# Interface changes in a nanobody designed against a nitroreductase

The target was a nitroreductase from Actinomycetota: MAYLKPPPLTRHVANPLAMRLGGRGVATLTVTGRRTGRPRKVPVIPVDIGEKHYLVSPYGESDWVRNLRAAGRGALSRKGHAENFNASEVPPEQREAIIARYRAVAGHSVDRCFAQMPAPADHPVFQVVRAGQTT

The starting binder was a 118-residue nanobody (VHH): QWQLVESGGGLVQAGGSLRLSCTASGFIVSDNLTGWYRQTAGNEREWVAFINHQGGTNYADSVKGRFTISRDNAKNTVYLQMNSLKPEDTAVYYCATQLPSRAFEWSWGQGTPVTVSS

The predicted pose of the binder on its target:
């Protein structure tokens, strides 16, 4: 089982720039907790390839991964705007290009995670698609 | 308008079985995260099981191995098969769904009472 600790950035006592967080396209993922049924929020860096949208876990089988797998849906929010989505897990053999794009966007902050776990199979990836509306 | 209607509750001896049904109208149940909660008087509703839009299931630890959630898309119905029932399973069971248009709001049925006698 491959799992890493939460990102080193949460341990930095340095003064991270607010622009760096906002400039990196950080979004809040909200997903139903698999044990409680209550919403759980976590920061993620979504990535796009063409018109397709993805979430990548650099840390492996984290709580948000397990929650998203269980629920199959969630919401992404930025700047006070939220969009509901349905999620499908991407098979390991299709992850390479998505992970490469994620690493380019996330930058050096995730390099250690991928050095420690280089196989794409150790990094869950979800395609996310805007959920429909009932009116 | 949408509606969830639960059925199948009742009185059963410990060790027995019941099958709860939740039939939806006004939306397609397979498009949503749908499941079951249960509640005893004076307590918060306790999660029991989910089934997601892809058919994936998840269960509370207290019911794993005894309860099975399933879905019949043709009938727009979700089931909870409850086996090896214990007095601790006594509760009002609620069907619940998260509609796509409502961020993380649970929409609830009326509930169906289940009593497990020792």
């Amino acid at each position: 089982m491959a799992y890493l600790k939460p990102p080193p950035l949460t341990r930095h006592v340095a003064n991270p720039l607010a622009m760096r967080l906002g400039g990196r396209g950080v979004a809040t993922l909200t997903v139903t907790g698999r044990r409680t049924g209550r919403p759980r929020k976590v920061p993620v860096i979504p990535v796009d390839i063409g018109e397709k949208h993805y979430l990548v876990s650099p840390y492996g089988e984290s709580d948000w991964v397990r929650n998203l797998r269980a629920a199959g849906r969630g919401a992404l929010s930025r700047k006070g705007h939220a969009e509901n989505f349905n999620a499908s897990e991407v098979p390991p053999e299709q992850r390479e290009a998505i992970i490469a794009r994620y690493r380019a966007v996330a930058g050096h902050s995730v390099d250690r995670c991928f050095a420690q776990m280089p196989a794409p199979a150790d990094h869950p990836v979800f395609q996310v698609v805007r959920a429909g509306q009932t009116t | 308008q949408w509606q969830l209607v639960e059925s199948g509750g009742g009185l059963v001896q410990a060790g027995g079985s019941l099958r709860l049904s939740c039939t939806a109208s006004g939306f397609i149940v397979s498009d949503n995260l749908t499941g079951w909660y249960r509640q005893t008087a004076g307590n918060e509703r306790e999660w029991v099981a989910f089934i997601n839009h892809q058919g994936g299931t998840n269960y509370a630890d207290s019911v794993k191995g005894r309860f099975t959630i399933s879905r019949d898309n043709a009938k727009n119905t979700v089931y909870l098969q409850m086996n090896s029932l214990k007095p601790e399973d006594t509760a009002v069971y609620y069907c619940a769904t998260q509609l796509p248009s409502r961020a993380f709001e649970w929409s609830w049925g009326q509930g169906t009472p289940v009593t497990v006698s020792s």

The site comprised a target strand and loop running from T30 to P39, a helix end and following strand from R69 to A75, and a further strand from N84 to E89. All three of the binder's variable loops (CDR1 to CDR3) touched it, as did its framework residues Y37, E44 and W47. Residues are numbered sequentially along each chain, not by an antibody scheme. Every structure, gain, loss and tie described here was computed rather than measured.

## 1. Q to Y at position 98 and F to Q at position 104

The predicted consequence of changing Q to Y at position 98 and F to Q at position 104 was weaker binding than with the starting design. In CDR3, Q98 had hydrogen-bonded to target T32 and, through its backbone, to target R73. F104 had rested on a largely nonpolar patch formed by target T30, V31, P39, G74 and A75.

The mutant could not be placed reliably on the target. A polar glutamine would probably cover that patch poorly, but either change could have caused the loss, and neither was kept.

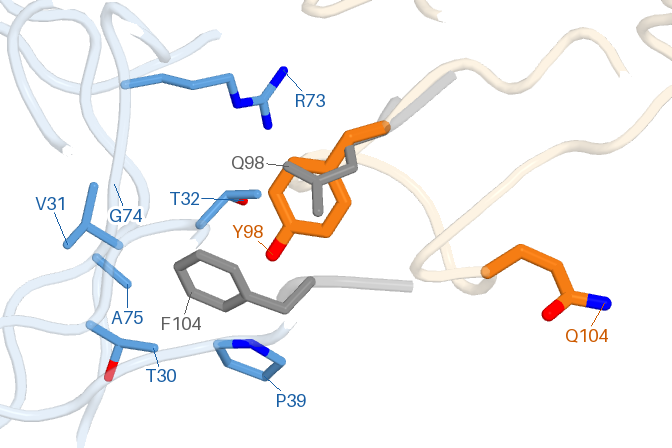
Q to Y at position 98 and F to Q at position 104, overlaid on the earlier pose, with old side chains gray, new ones orange and target residues, including T32, P39 and R73, blue. Here and below, any dashes link polar atoms that lie close in one sampled model; only those that persist from model to model count as bonds in the text.

## 2. N to V at position 52

Against the starting design, N to V at position 52 likely lost on predicted binding. In CDR2, N52 had hydrogen-bonded to the backbone of target R69 and A70 and touched A71 at the helix end. No dependable pose emerged for the mutant, but a valine side chain cannot form such bonds, which plausibly explained the result. N52 was retained.

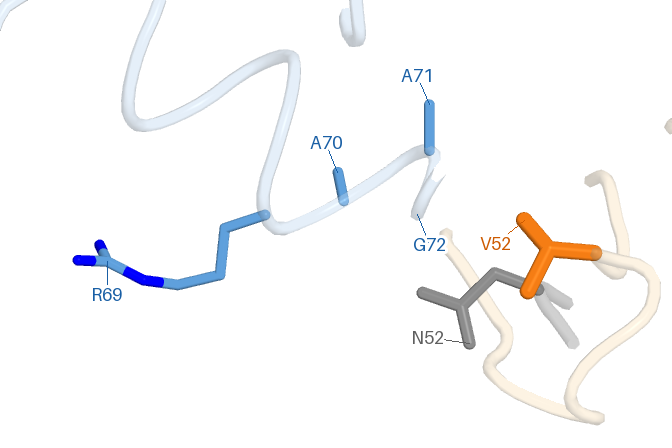
N to V at position 52, beside target R69, A70, A71 and G72.

## 3. F to I at position 50 and N to V at position 52

Following F to I at position 50 and N to V at position 52, the complex was predicted to be less stable. F50 in CDR2 had lain against target T32, and the mutant's contacts were uncertain. Because V52 had already been unfavorable alone, the result said little about isoleucine. The starting design remained the best design so far.

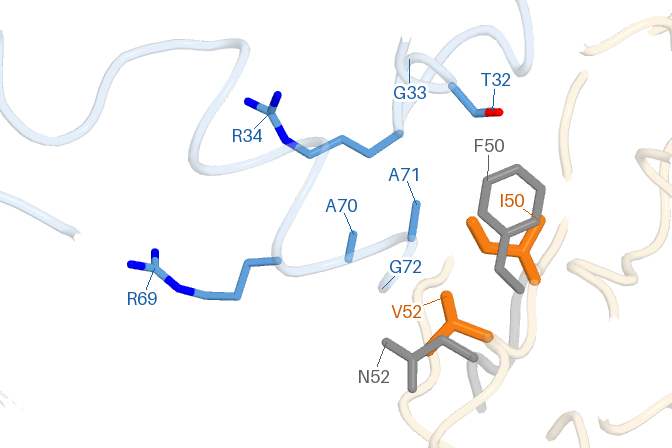
F to I at position 50 and N to V at position 52, with target T32 to R34 and R69 to G72.

## 4. G to R at position 56 and P to R at position 100

The modelled complex bearing G to R at position 56 and P to R at position 100 was likely tighter than the starting one. In CDR2, G56 had made no consistent contact, whereas R56 lay against target R69 despite their shared positive charge. In CDR3, a backbone hydrogen bond from P100 to target N84 gave way to contact between R100 and target R73. Binder F50 also reached target R34, and binder Q54 gained a hydrogen bond to the backbone of target A87.

The added contact of the long side chains may have outweighed charge repulsion, although their contributions could not be separated. Both changes were carried forward.

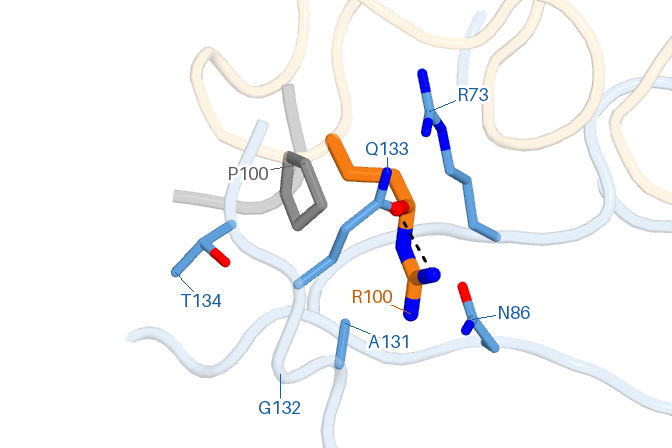
P to R at position 100, with target R73, N86 and A131 to T134.

## 5. L to Y at position 33 and R to Y at position 56

With L to Y at position 33 and R to Y at position 56 applied, predicted binding was greatly reduced relative to mutant 4. L33 in CDR1 had touched target A71, and R56 had met target R69. The mutant had no trustworthy pose. Tyrosine may have been too bulky beside the target helix at either position, and both changes were dropped.

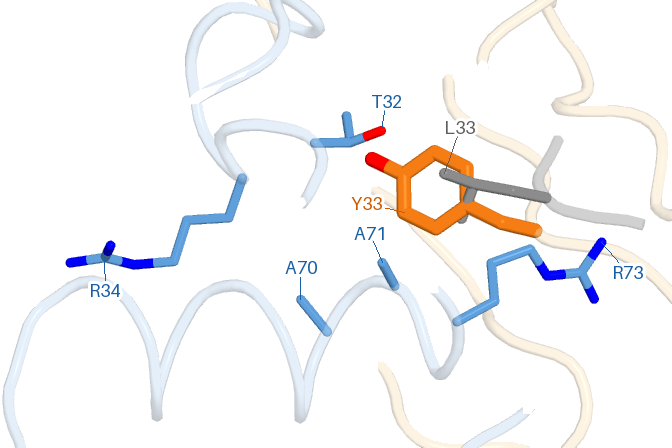
L to Y at position 33, among target T32, R34, A70, A71 and R73.

## 6. R to T at position 100

Changing R to T at position 100 roughly preserved predicted binding. R100 had leaned on target R73, while the shorter threonine only grazed target R73 and N84. The arginine's contact therefore seemed to contribute little. With no clear gain, mutant 4 remained the best design so far.

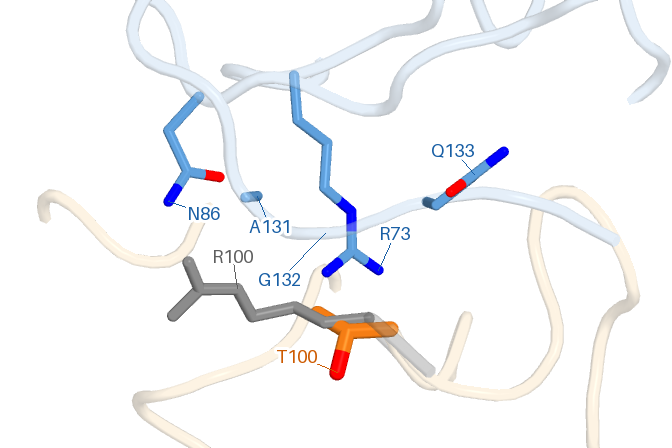
R to T at position 100, near target R73, N86 and A131 to Q133.

## 7. R to Q at position 56 and Q to D at position 98

Against the best design so far, R to Q at position 56 with Q to D at position 98 was predicted to lose on binding. The changes replaced the arginine beside target R69 and the glutamine that bonded to target T32 and R73. The new contacts could not be established. Aspartate might seem suited to an arginine-rich site, but it may have been too short to reach target T32. Neither change was adopted.

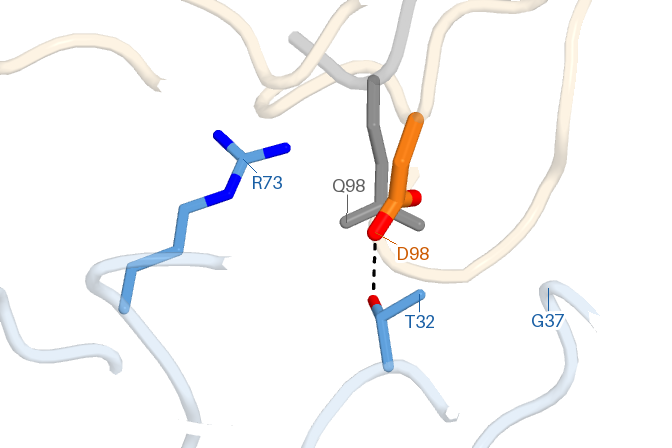
Q to D at position 98, with target T32, G37 and R73.

## 8. D to P at position 31

Following D to P at position 31, the computed complex was more stable than with mutant 4. In CDR1, D31 had only brushed target R73, whereas the backbone of P31 hydrogen-bonded to it. Proline restricts backbone motion and may have held the loop in a shape suited to that bond. The gain came despite the loss of a salt bridge between binder E44 and target R38, and P31 was carried forward.

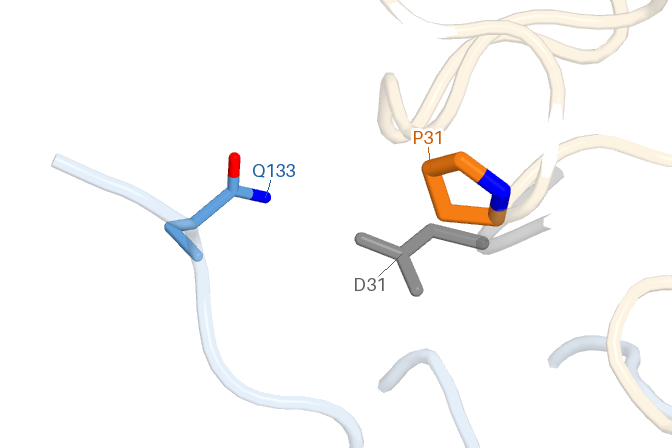
D to P at position 31, shown with target Q133.

## 9. F to L at position 50 and L to Y at position 99

The complex bearing F to L at position 50 and L to Y at position 99 was predicted to be tighter than with mutant 8. L50 kept the contact that F50 had made with target R34. In CDR3, Y99 lost the backbone hydrogen bond from L99 to target R73 and scarcely reached that residue. The salt bridge between binder E44 and target R38 returned.

The contacts at the changed positions did not explain the gain, though the restored bridge may have helped. Both changes entered the best design so far.

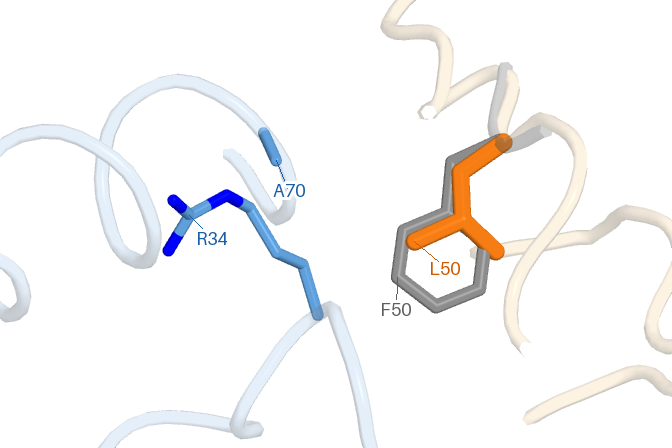
F to L at position 50, with target R34 and A70.

## 10. H to Y at position 53 and N to Y at position 58

With H to Y at position 53 and N to Y at position 58 applied, binding was expected to fall far below that of mutant 9. Both CDR2 tyrosines nevertheless gained contacts. Y53 kept the contact with target G72, added N86 and hydrogen-bonded to the backbone of A87. Y58 stayed against target A70 while also touching R69 and bonding to its backbone.

Elsewhere, binder N52 lost target A71, and binder R56 separated from target R69. The larger rings may have made their contacts at their neighbors' expense, and the pair was rejected.

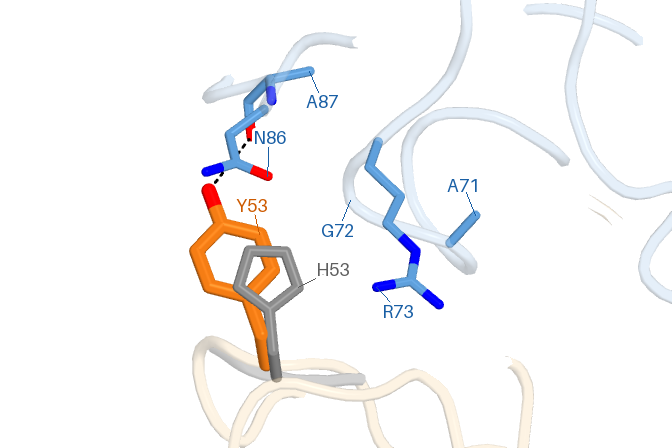
H to Y at position 53, with target A71 to R73, N86 and A87.

## 11. L to M at position 33 and H to F at position 53

The computed consequence of L to M at position 33 and H to F at position 53 was weakened binding. M33 touched target T32 and A71 as leucine had, and F53 extended from target G72 to R73 and N86. However, binder F104 lost contact with target G74, and salt bridges present in mutant 9 disappeared, from binder E44 to target R38 and from binder R56 to target E89. These indirect losses may have outweighed the local gain, and mutant 9 was retained.

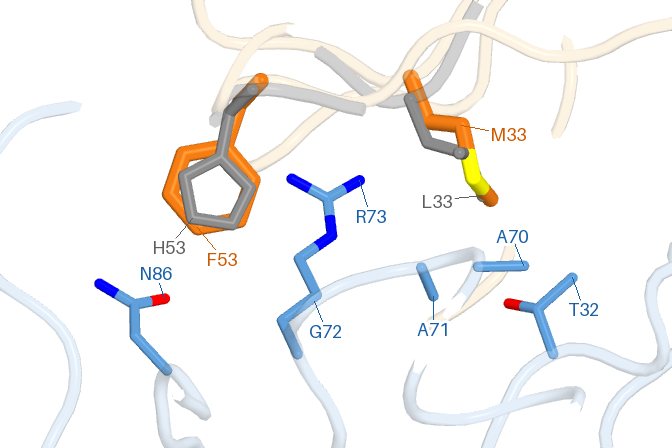
L to M at position 33 and H to F at position 53, with target T32, A70 to R73 and N86.

## 12. N to D at position 32 and L to F at position 50

Against the best design so far, N to D at position 32 with L to F at position 50 lost heavily on predicted binding. In CDR1, D32 settled against target R73, which N32 had only skimmed, and F50 touched target A70 as well as R34. Binder H53 gained contact with target N86, and binder Q98 gained a hydrogen bond to target R73.

In exchange, the hydrogen bonds from binder P31 to target R73 and from binder N52 to target A70 were lost, along with binder E44's salt bridge. Those interactions may have mattered more than the new ones. Neither change was kept.

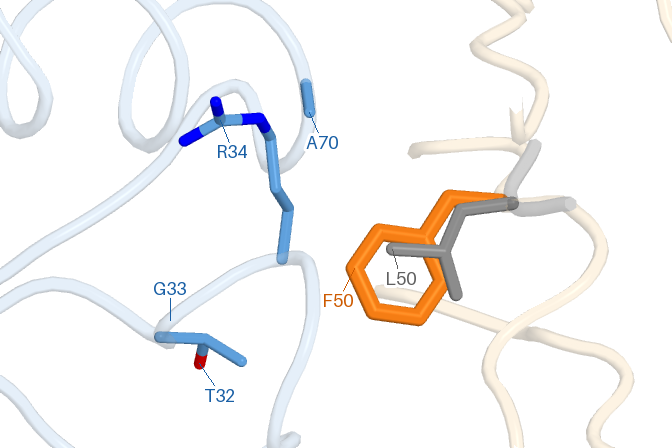
L to F at position 50, beside target T32, G33, R34 and A70.

## 13. L to D at position 33 and F to W at position 104

Following L to D at position 33 and F to W at position 104, the modelled complex was much less stable than with mutant 9. L33 had covered target T32 and A71, and F104 had occupied the patch around target V31 and P39. The mutant's position on the target was unresolved. Burying a charge at position 33, crowding the patch with a larger ring, or both could have been responsible. The changes were discarded.

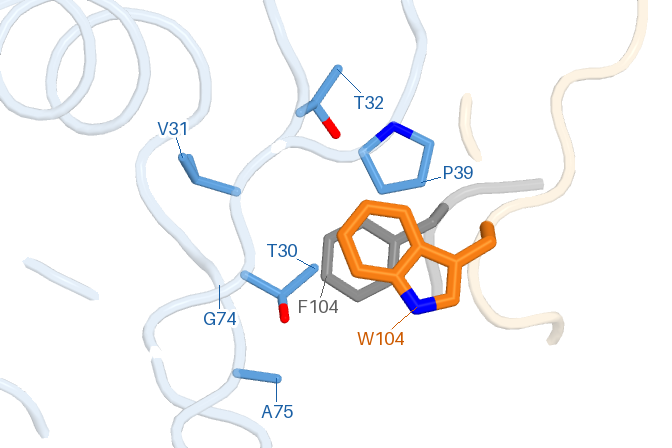
F to W at position 104, overlaid on the earlier pose, with target T30 to T32, P39, G74 and A75.

## 14. N to Y at position 52 and F to Y at position 104

The complex bearing N to Y at position 52 and F to Y at position 104 was predicted to be far looser than with the best design so far. No reliable pose was obtained. Tyrosine probably could not reproduce the bond from the compact N52 to the backbone of target A70, and an added hydroxyl may have suited the patch beneath binder F104 poorly. The effects were not separable, and both original residues stayed.

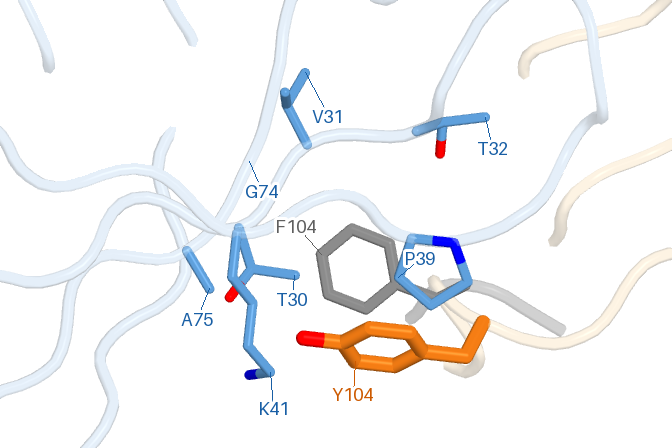
F to Y at position 104, overlaid on the earlier pose, with target residues including V31, P39, K41 and A75.

## 15. R to E at position 56 and N to F at position 58

With R to E at position 56 and N to F at position 58 applied, predicted binding was approximately maintained. E56 removed the like-charge pairing with target R69 but hardly touched that residue, and the salt bridge to target E89 was gone. F58 contacted target R69 as well as A70. Binder E44 lost its bridge, and binder N52 lost target A71. Gains and losses may have cancelled, and mutant 9 stayed in place.

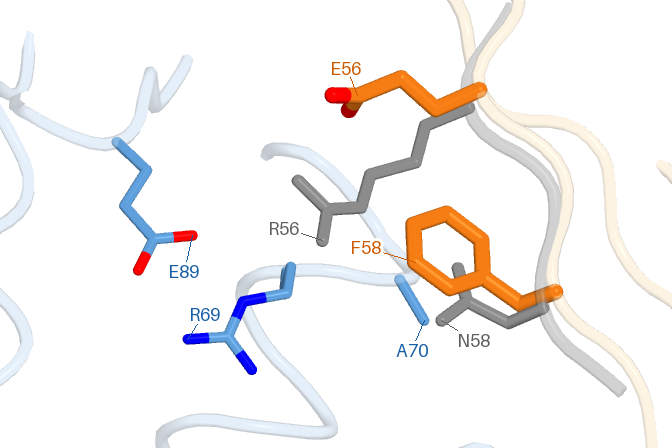
R to E at position 56 and N to F at position 58, with target R69, A70 and E89.

## 16. L to F at position 50 and R to T at position 100

The expected consequence of L to F at position 50 and R to T at position 100 was weaker binding than with mutant 9. F50 still met target R34, and T100 rested on target R73, where R100 had by then made only glancing contact. Binder H53 and Q98 gained hydrogen bonds to target N86 and R73, respectively. However, binder E44 lost its bridge, and binder F104 lost target G74 and A75.

Because T100 had been neutral in mutant 6, F50 was the likelier cause, although that comparison involved an earlier design. Neither change was kept.

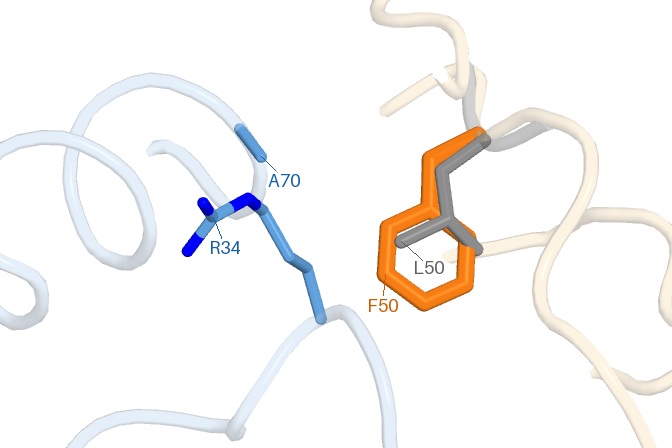
L to F at position 50, next to target R34 and A70.

## The final design

Mutant 9 was the best overall, with predicted binding far better than that of the starting design. It carried P31, L50, R56, Y99 and R100, and its interface was modelled with moderate confidence.

Its sequence was: QWQLVESGGGLVQAGGSLRLSCTASGFIVSPNLTGWYRQTAGNEREWVALINHQGRTNYADSVKGRFTISRDNAKNTVYLQMNSLKPEDTAVYYCATQYRSRAFEWSWGQGTPVTVSS

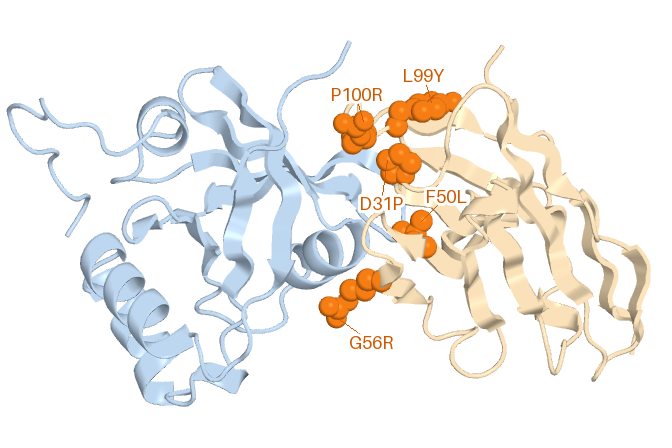
The final complex, with the target pale blue, the binder pale orange and side chains that differ from the start as orange spheres.

## What the predictions favored

The predictions favored a binder with F104 on the patch around target V31 and P39, L33 against target T32 and A71, and Q98 bonding to target T32 and R73. Every replacement at these positions fared worse, though always alongside another change. Single changes gave more direct support to a small hydrogen-bonding asparagine at position 52, facing the helix end, and a proline at position 31, with its backbone bonded to target R73.

Leucine appeared preferable to phenylalanine at position 50, beside target R34. Binder Y37, E44, W47 and W106 held the target stretch from R34 to R38, and binder Q54 bonded to target A87, but none was varied. Position 100 tolerated arginine or threonine in an earlier design, and E56 with F58 roughly matched R56 with N58.

The predictions disfavored valine at position 52 and pairs of changes that placed larger rings at positions 33, 52, 53 or 104, or aspartate at positions 32, 33 or 98. Extra contacts at a changed residue often brought no predicted benefit when interactions elsewhere in the interface were lost.